The target was a bacterial DUF3253 domain-containing protein, or possibly one domain of it, with this sequence: MTVAARETALALLASRSPDATVCPSEVARAIAPKEAWRDAMPLVHAAIDGLVEEGQVRLSWKGRPLAVRDGPYRIGRATPPS

The starting design was a 91-residue minibinder: MSFVEEVLEILEKNPKLASLFEDIAEEIRKNPEQRKTWIERNPEKFSELIELMRKAMGLESEEEEALADALADWILFDEFEKIYEEWKKRR

Predicted structure:
């Protein structure tokens, strides 16, 4: 499940424009059954934390970078388009 | 400023939102074993929480989904009532 969450997050970002972001629930909905996707949220958060630590994604909130996950966040590519 | 601190400031300025927070926190505290189904059982109240919080924070629609994710986490994983108890101590 964690590997699937990690790979799904990267795939979603790769399929969108370079400056696009996704929210963690988009990842959860892609990897979990329709009726249970919220249960996957802790696993998704852990997978995203790993991607941040590896330098593969960056987090933002209100368009501003987040260094540490704290509340709401959006997931973006590690290298900004500009 | 942390997300929790931002929410506490908003509750101080928004009595309707604070009252909604209180209602939800009490419902969860009274039946903590049923928290996992709370959102499905109370979709209108959850939507109202998100809308009021989004408006108070001045968020665009893109940010609304991330906000909803965070608030759902609080409800499902035992943070919501802790935030409300902290707010009560500051009143």
């Amino acid at each position: 499940m964690t590997v699937a969450a990690r790979e799904t997050a990267l795939a979603l970002l790769a399929s969108r424009s370079p400056d696009a972001t996704v929210c963690p629930s988009e990842v959860a909905r892609a990897i979990a059954p329709k009726e249970a996707w919220r249960d996957a949220m802790p696993l998704v958060h852990a997978a995203i934390d790993g991607l941040v630590e590896e330098g593969q994604v960056r987090l933002s909130w209100k368009g501003r970078p987040l260094a540490v996950r704290d509340g709401p966040y959006r997931i973006g590519r590690a290298t900004p388009p500009s | 400023m942390s997300f929790v601190e931002e929410v506490l400031e908003i509750l101080e300025k928004n009595p309707k939102l604070a009252s909604l927070f209180e209602d939800i926190a009490e419902e969860i505290r009274k039946n903590p074993e049923q928290r996992k189904t709370w959102i499905e059982r109370n979709p209108e109240k959850f939507s109202e929480l998100i809308e009021l919080m989004r408006k108070a924070m001045g968020l665009e629609s893109e940010e609304e989904e991330a906000l909803a994710d965070a608030l759902a986490d609080w409800i499902l994983f035992d943070e919501f009532e802790k935030i409300y108890e902290e707010w009560k101590k500051r009143r």

The target's site combined a helical surface (Pro24 to Glu26, Arg38, Asp39, Met41, Pro42 and His45) with loops (Cys23, Trp61 to Gly63, and Asp70 to Tyr73) and a strand residue, Arg74. The binder met it mainly through its fifth helix. All structures and outcomes here were computed rather than measured, so every statement about binding is a prediction. Each step modified the baseline, meaning the best design so far.

The first step, E63D, A72G and L76Y, gave a better predicted binder and became the baseline. All three lay in the fifth helix. Leu76 had rested against the target's Arg38, while tyrosine kept that contact and also hydrogen-bonded to neighboring Asp39. The shorter Asp63 stayed against the target's Trp61 and bonded to the backbone of its Lys62. Position 72 only grazed Arg38 either way. A ring with a polar tip plausibly suited this charged patch, though tyrosine's contribution was not isolated.

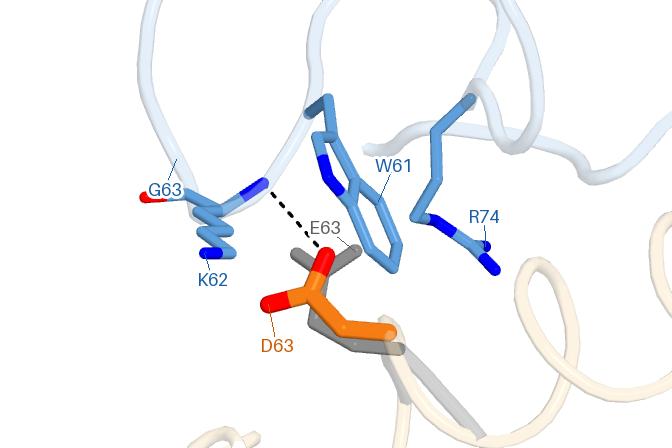
E63D beside target Trp61, Lys62, Gly63 and Arg74, with the old side chain gray, the new one orange and target residues blue. Here and below, any dashes link polar atoms that lie close in one sampled model; a bond that most other predictions lack is treated as absent in the text.

Next came F3L and D63E, which made a poorer predicted binder. Phe3, in the first helix, had lain along the target's Asp70, Gly71 and Pro72, with a backbone hydrogen bond to Asp70. Leucine reached only Pro72, suggesting that a broad ring covered this loop better. Glu63 shifted its hydrogen bond to the backbone of target Gly63.

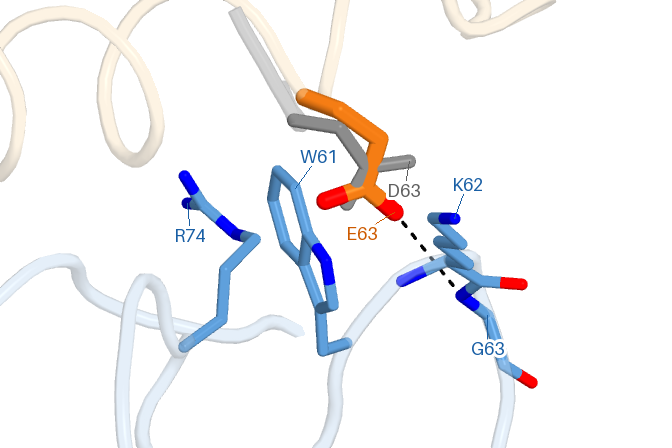
D63E beside target Trp61, Lys62, Gly63 and Arg74.

With D63R and G72D, predicted binding was about the same, and the baseline stayed. Arg63 lost the aspartate's hold on the target's Trp61 and Lys62, but the binder's Asp72 and Glu40 formed salt bridges to target Arg38. Gains in one region may have offset losses in another.

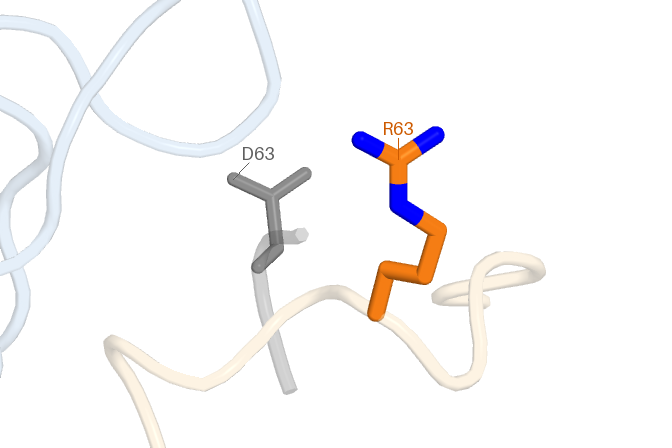
D63R, with the old binder laid onto the new pose.

Pairing D69E with F77D produced a poorer predicted binder. Asp69, midway along the fifth helix, had hydrogen-bonded to both the side chain and backbone of the target's Ser25. Glutamate, one carbon longer, lost those bonds, perhaps by overshooting. Asp77 also gave up the phenylalanine's packing against target Arg38, Asp39 and Pro42, so either substitution could have been responsible.

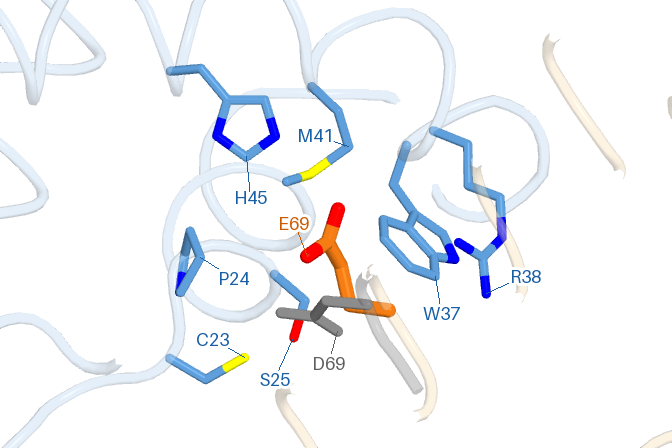
D69E among target Pro24, Ser25, Trp37, Arg38 and Met41.

E6S, L59N and L67R together yielded a far poorer predicted binder. In the baseline, Glu6 had paired with the target's Lys62, Leu59 had covered its Trp61 and Lys62 from a loop, and Leu67 had brushed its Trp61 and Pro72. The variant could not be placed reliably, so its contacts were unknown. Putting polar groups in place of greasy ones near the tryptophan may have hurt.

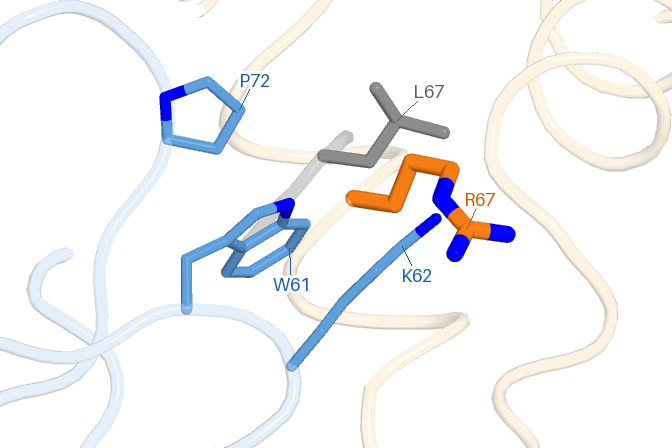
L67R near target Trp61, Lys62 and Pro72.

The following step, E48R and E65K, made a better predicted binder and was carried forward. Glu65 had sat uncomfortably near the target's like-charged Glu26. Lysine packed against Glu26 while keeping contact with Cys23, and the binder's Asp63 took over a salt bridge to target Arg74 that Glu65 had made. Relief of repulsion was a likely explanation, although position 48, away from the interface in the fourth helix, changed too.

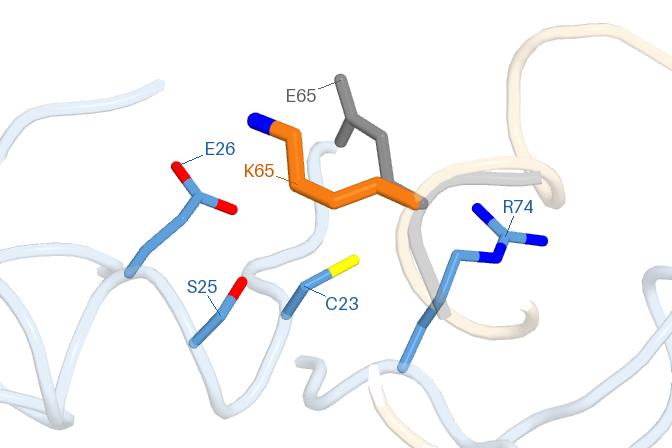
E65K beside target Cys23, Ser25, Glu26 and Arg74.

Combining E62L, D69M and G72L gave a much poorer predicted binder. Methionine still touched the target's Ser25 but could not reproduce Asp69's hydrogen bonds. Leu62, early in the fifth helix, lost the glutamate's salt bridge to target Arg74. Leu72 did settle against target Arg38, but added hydrophobic contact apparently could not replace the polar pairings.

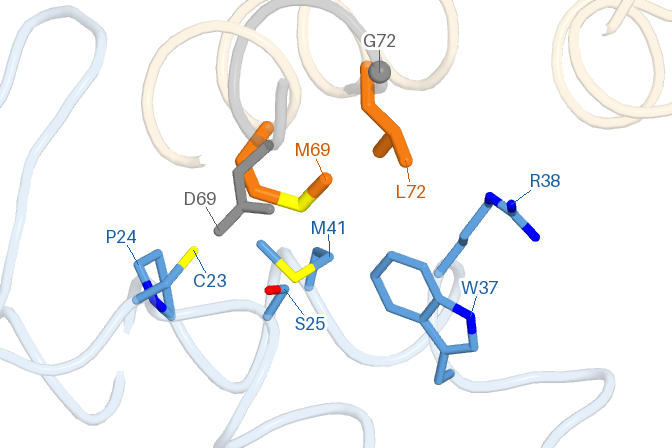
D69M and G72L near target Ser25, Trp37, Arg38 and Met41.

After F3L, L59F and E62M, the design was a far poorer predicted binder than the baseline. Leu3 again retained only Pro72 of the target loop, Phe59 kept the leucine's partners, and Met62 lacked the salt bridge to target Arg74. Elsewhere, the binder's Asp63 lost its bridge to Arg74 and Asp69 its bond to the Ser25 backbone, so the disturbance seemed to spread.

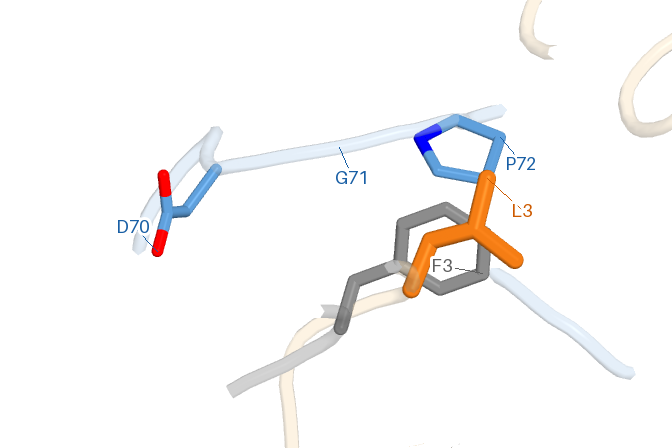
F3L against target Asp70, Gly71 and Pro72.

L8F and E62D left predicted binding essentially unchanged and were not kept. Position 8, in the first helix, had no lasting target contact either way. The shortened Asp62 hardly reached the target's Arg74, which suggested that Glu62's salt bridge was dispensable and could not alone explain the earlier declines.

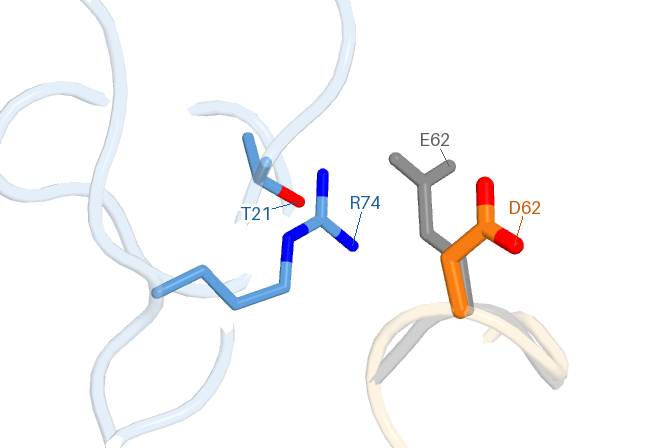
E62D near target Thr21 and Arg74.

Then E64V and F80L gave a better predicted binder, which became the baseline. Neither position, in the fifth and sixth helices respectively, touched the target consistently before or after. The contacts did not explain this gain.

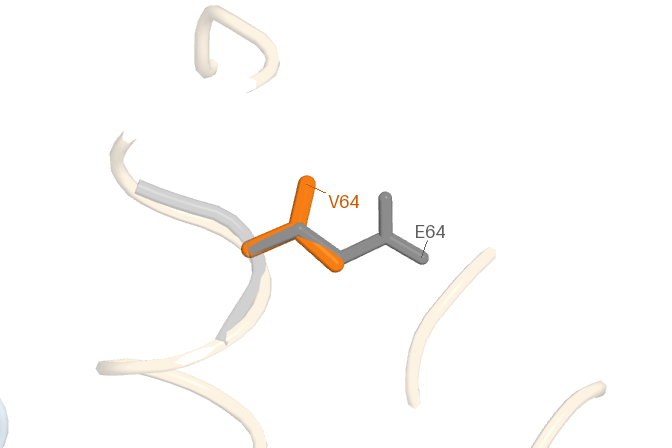
E64V on the binder.

A step with E62K, D63N and G72A resulted in a poorer predicted binder. Asn63 preserved the contacts with the target's Trp61 and Lys62 but, being neutral, lost the salt bridge to its Arg74. The binder's new lysine made a backbone hydrogen bond to that arginine while bringing positive charge nearby. Ala72, like glycine, only skimmed target Arg38. Removing both acids near Arg74 was a plausible cause.

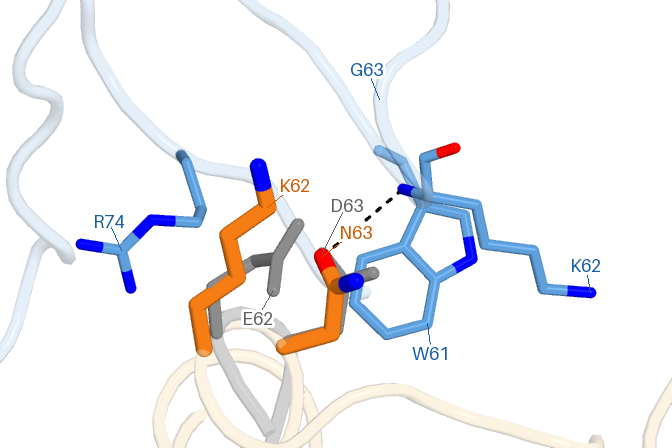
D63N and E62K beside target Trp61, Lys62, Gly63 and Arg74.

G72P with Y76F made a far poorer predicted binder, with no dependable model of the complex. Gly72 had sat at the edge of the target's Arg38, and proline there probably disrupted the main binding helix. Phenylalanine also lacked the hydroxyl available to Tyr76 for bonding to target Asp39.

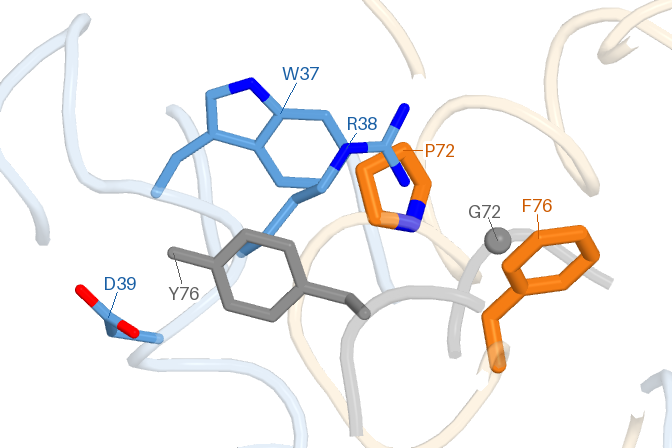
Y76F and G72P laid onto the earlier design's pose, near target Trp37, Arg38 and Asp39.

M1F and G72S produced a comparable predicted binder, leaving the baseline in place. Phe1 lost the methionine's faint contact with the target's Asp70. Ser72 gained a hydrogen bond to target Arg38, and the binder's Glu40 a salt bridge to it. Once again, extra bonds to this arginine came with no net gain.

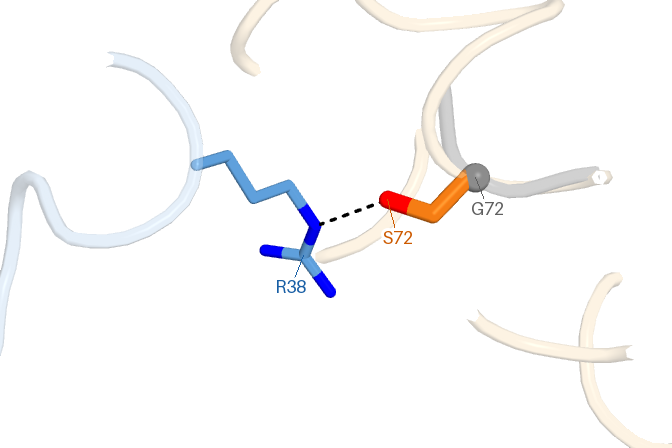
G72S beside target Arg38.

Introducing F3W and D73S led to a much poorer predicted binder. Tryptophan kept all of Phe3's loop contacts. Ser73, in the fifth helix, lost the aspartate's packing against the target's Met41 and its hydrogen bond to His45, and the binder's Asp69 lost its bond to the Ser25 backbone. This pointed toward position 73, without excluding a cost from tryptophan's bulk.

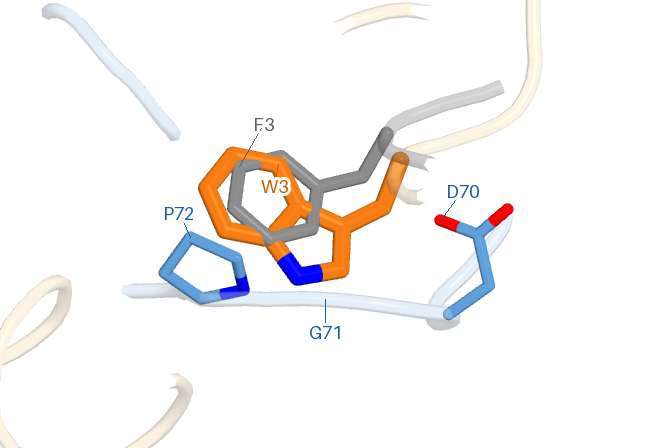
F3W against target Asp70, Gly71 and Pro72.

The I39D and Y76W variant was a far poorer predicted binder. In the third helix, the new aspartate traded isoleucine's packing against the target's Arg38 for a salt bridge. Trp76 kept Arg38 but lost the tyrosine's contact and hydrogen bond with target Asp39. Packing against Arg38 while also engaging its neighbor may have mattered more than additional charge pairing.

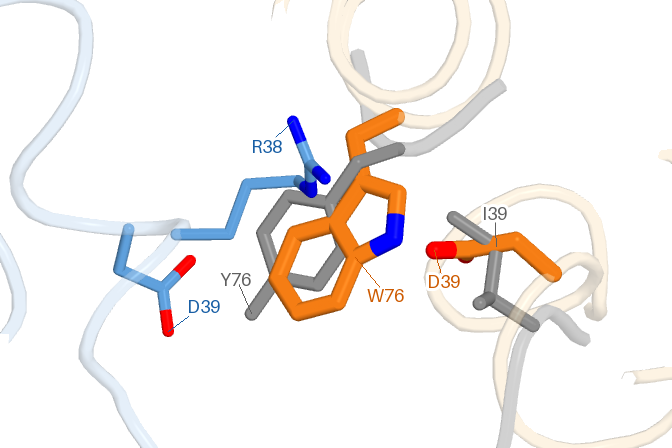
Y76W and I39D beside target Arg38 and Asp39.

E6D, D63Y and D73L gave a much poorer predicted binder whose placement on the target was uncertain. They shortened the acid that had paired with the target's Lys62 and removed those that had bonded to its Arg74 and His45. Any of these changes could have contributed.

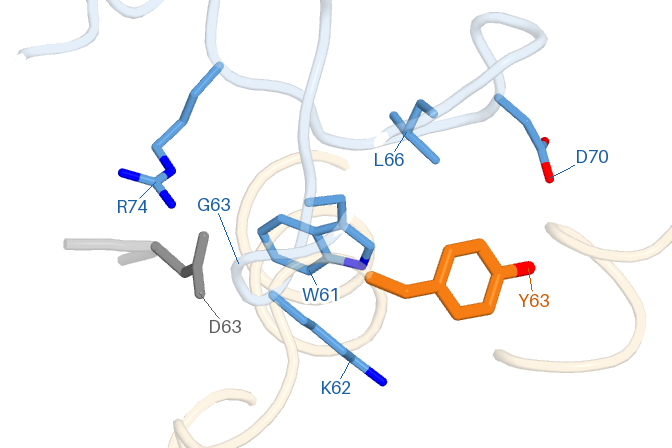
D63Y laid onto the earlier design's pose, near target Trp61, Lys62, Gly63 and Arg74.

The best design overall carried E63D, A72G, L76Y, E48R, E65K, E64V and F80L. It was a far better predicted binder than the start, with a confidently modeled interface and this sequence: MSFVEEVLEILEKNPKLASLFEDIAEEIRKNPEQRKTWIERNPEKFSRLIELMRKAMGLESEDVKALADALGDWIYFDELEKIYEEWKKRR

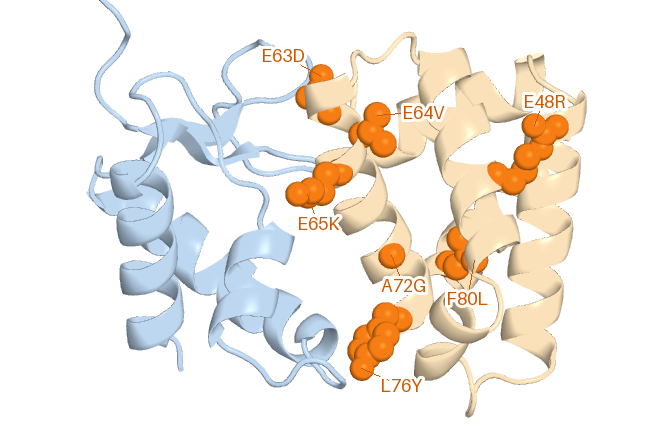
The final complex, with the target pale blue, the binder pale orange and side chains that differ from the start as orange spheres.

Since substitutions always came in groups, the lessons for single positions are inferences. The predictions favored a helix with short acids at precise places: Asp69 at the target's Ser25, Asp73 at its His45, and Asp63 between its Lys62 backbone and Arg74. They also favored lysine over glutamate at binder position 65, near target Glu26. Around these sat the binder's packing residues, with Phe3 on the target's Asp70 to Pro72 loop, Leu59 on Trp61, Ile39 on Arg38, Tyr76 across Arg38 and Asp39, and Phe77 on Pro42.

Binder position 72 tolerated glycine, serine or aspartate, and position 62 either acid. The predictions went against designs that put proline in the binding helix, replaced Asp69 or Asp73, removed the ring at position 3, made the leucines near target Trp61 polar, or stripped the negative charge facing target Arg74.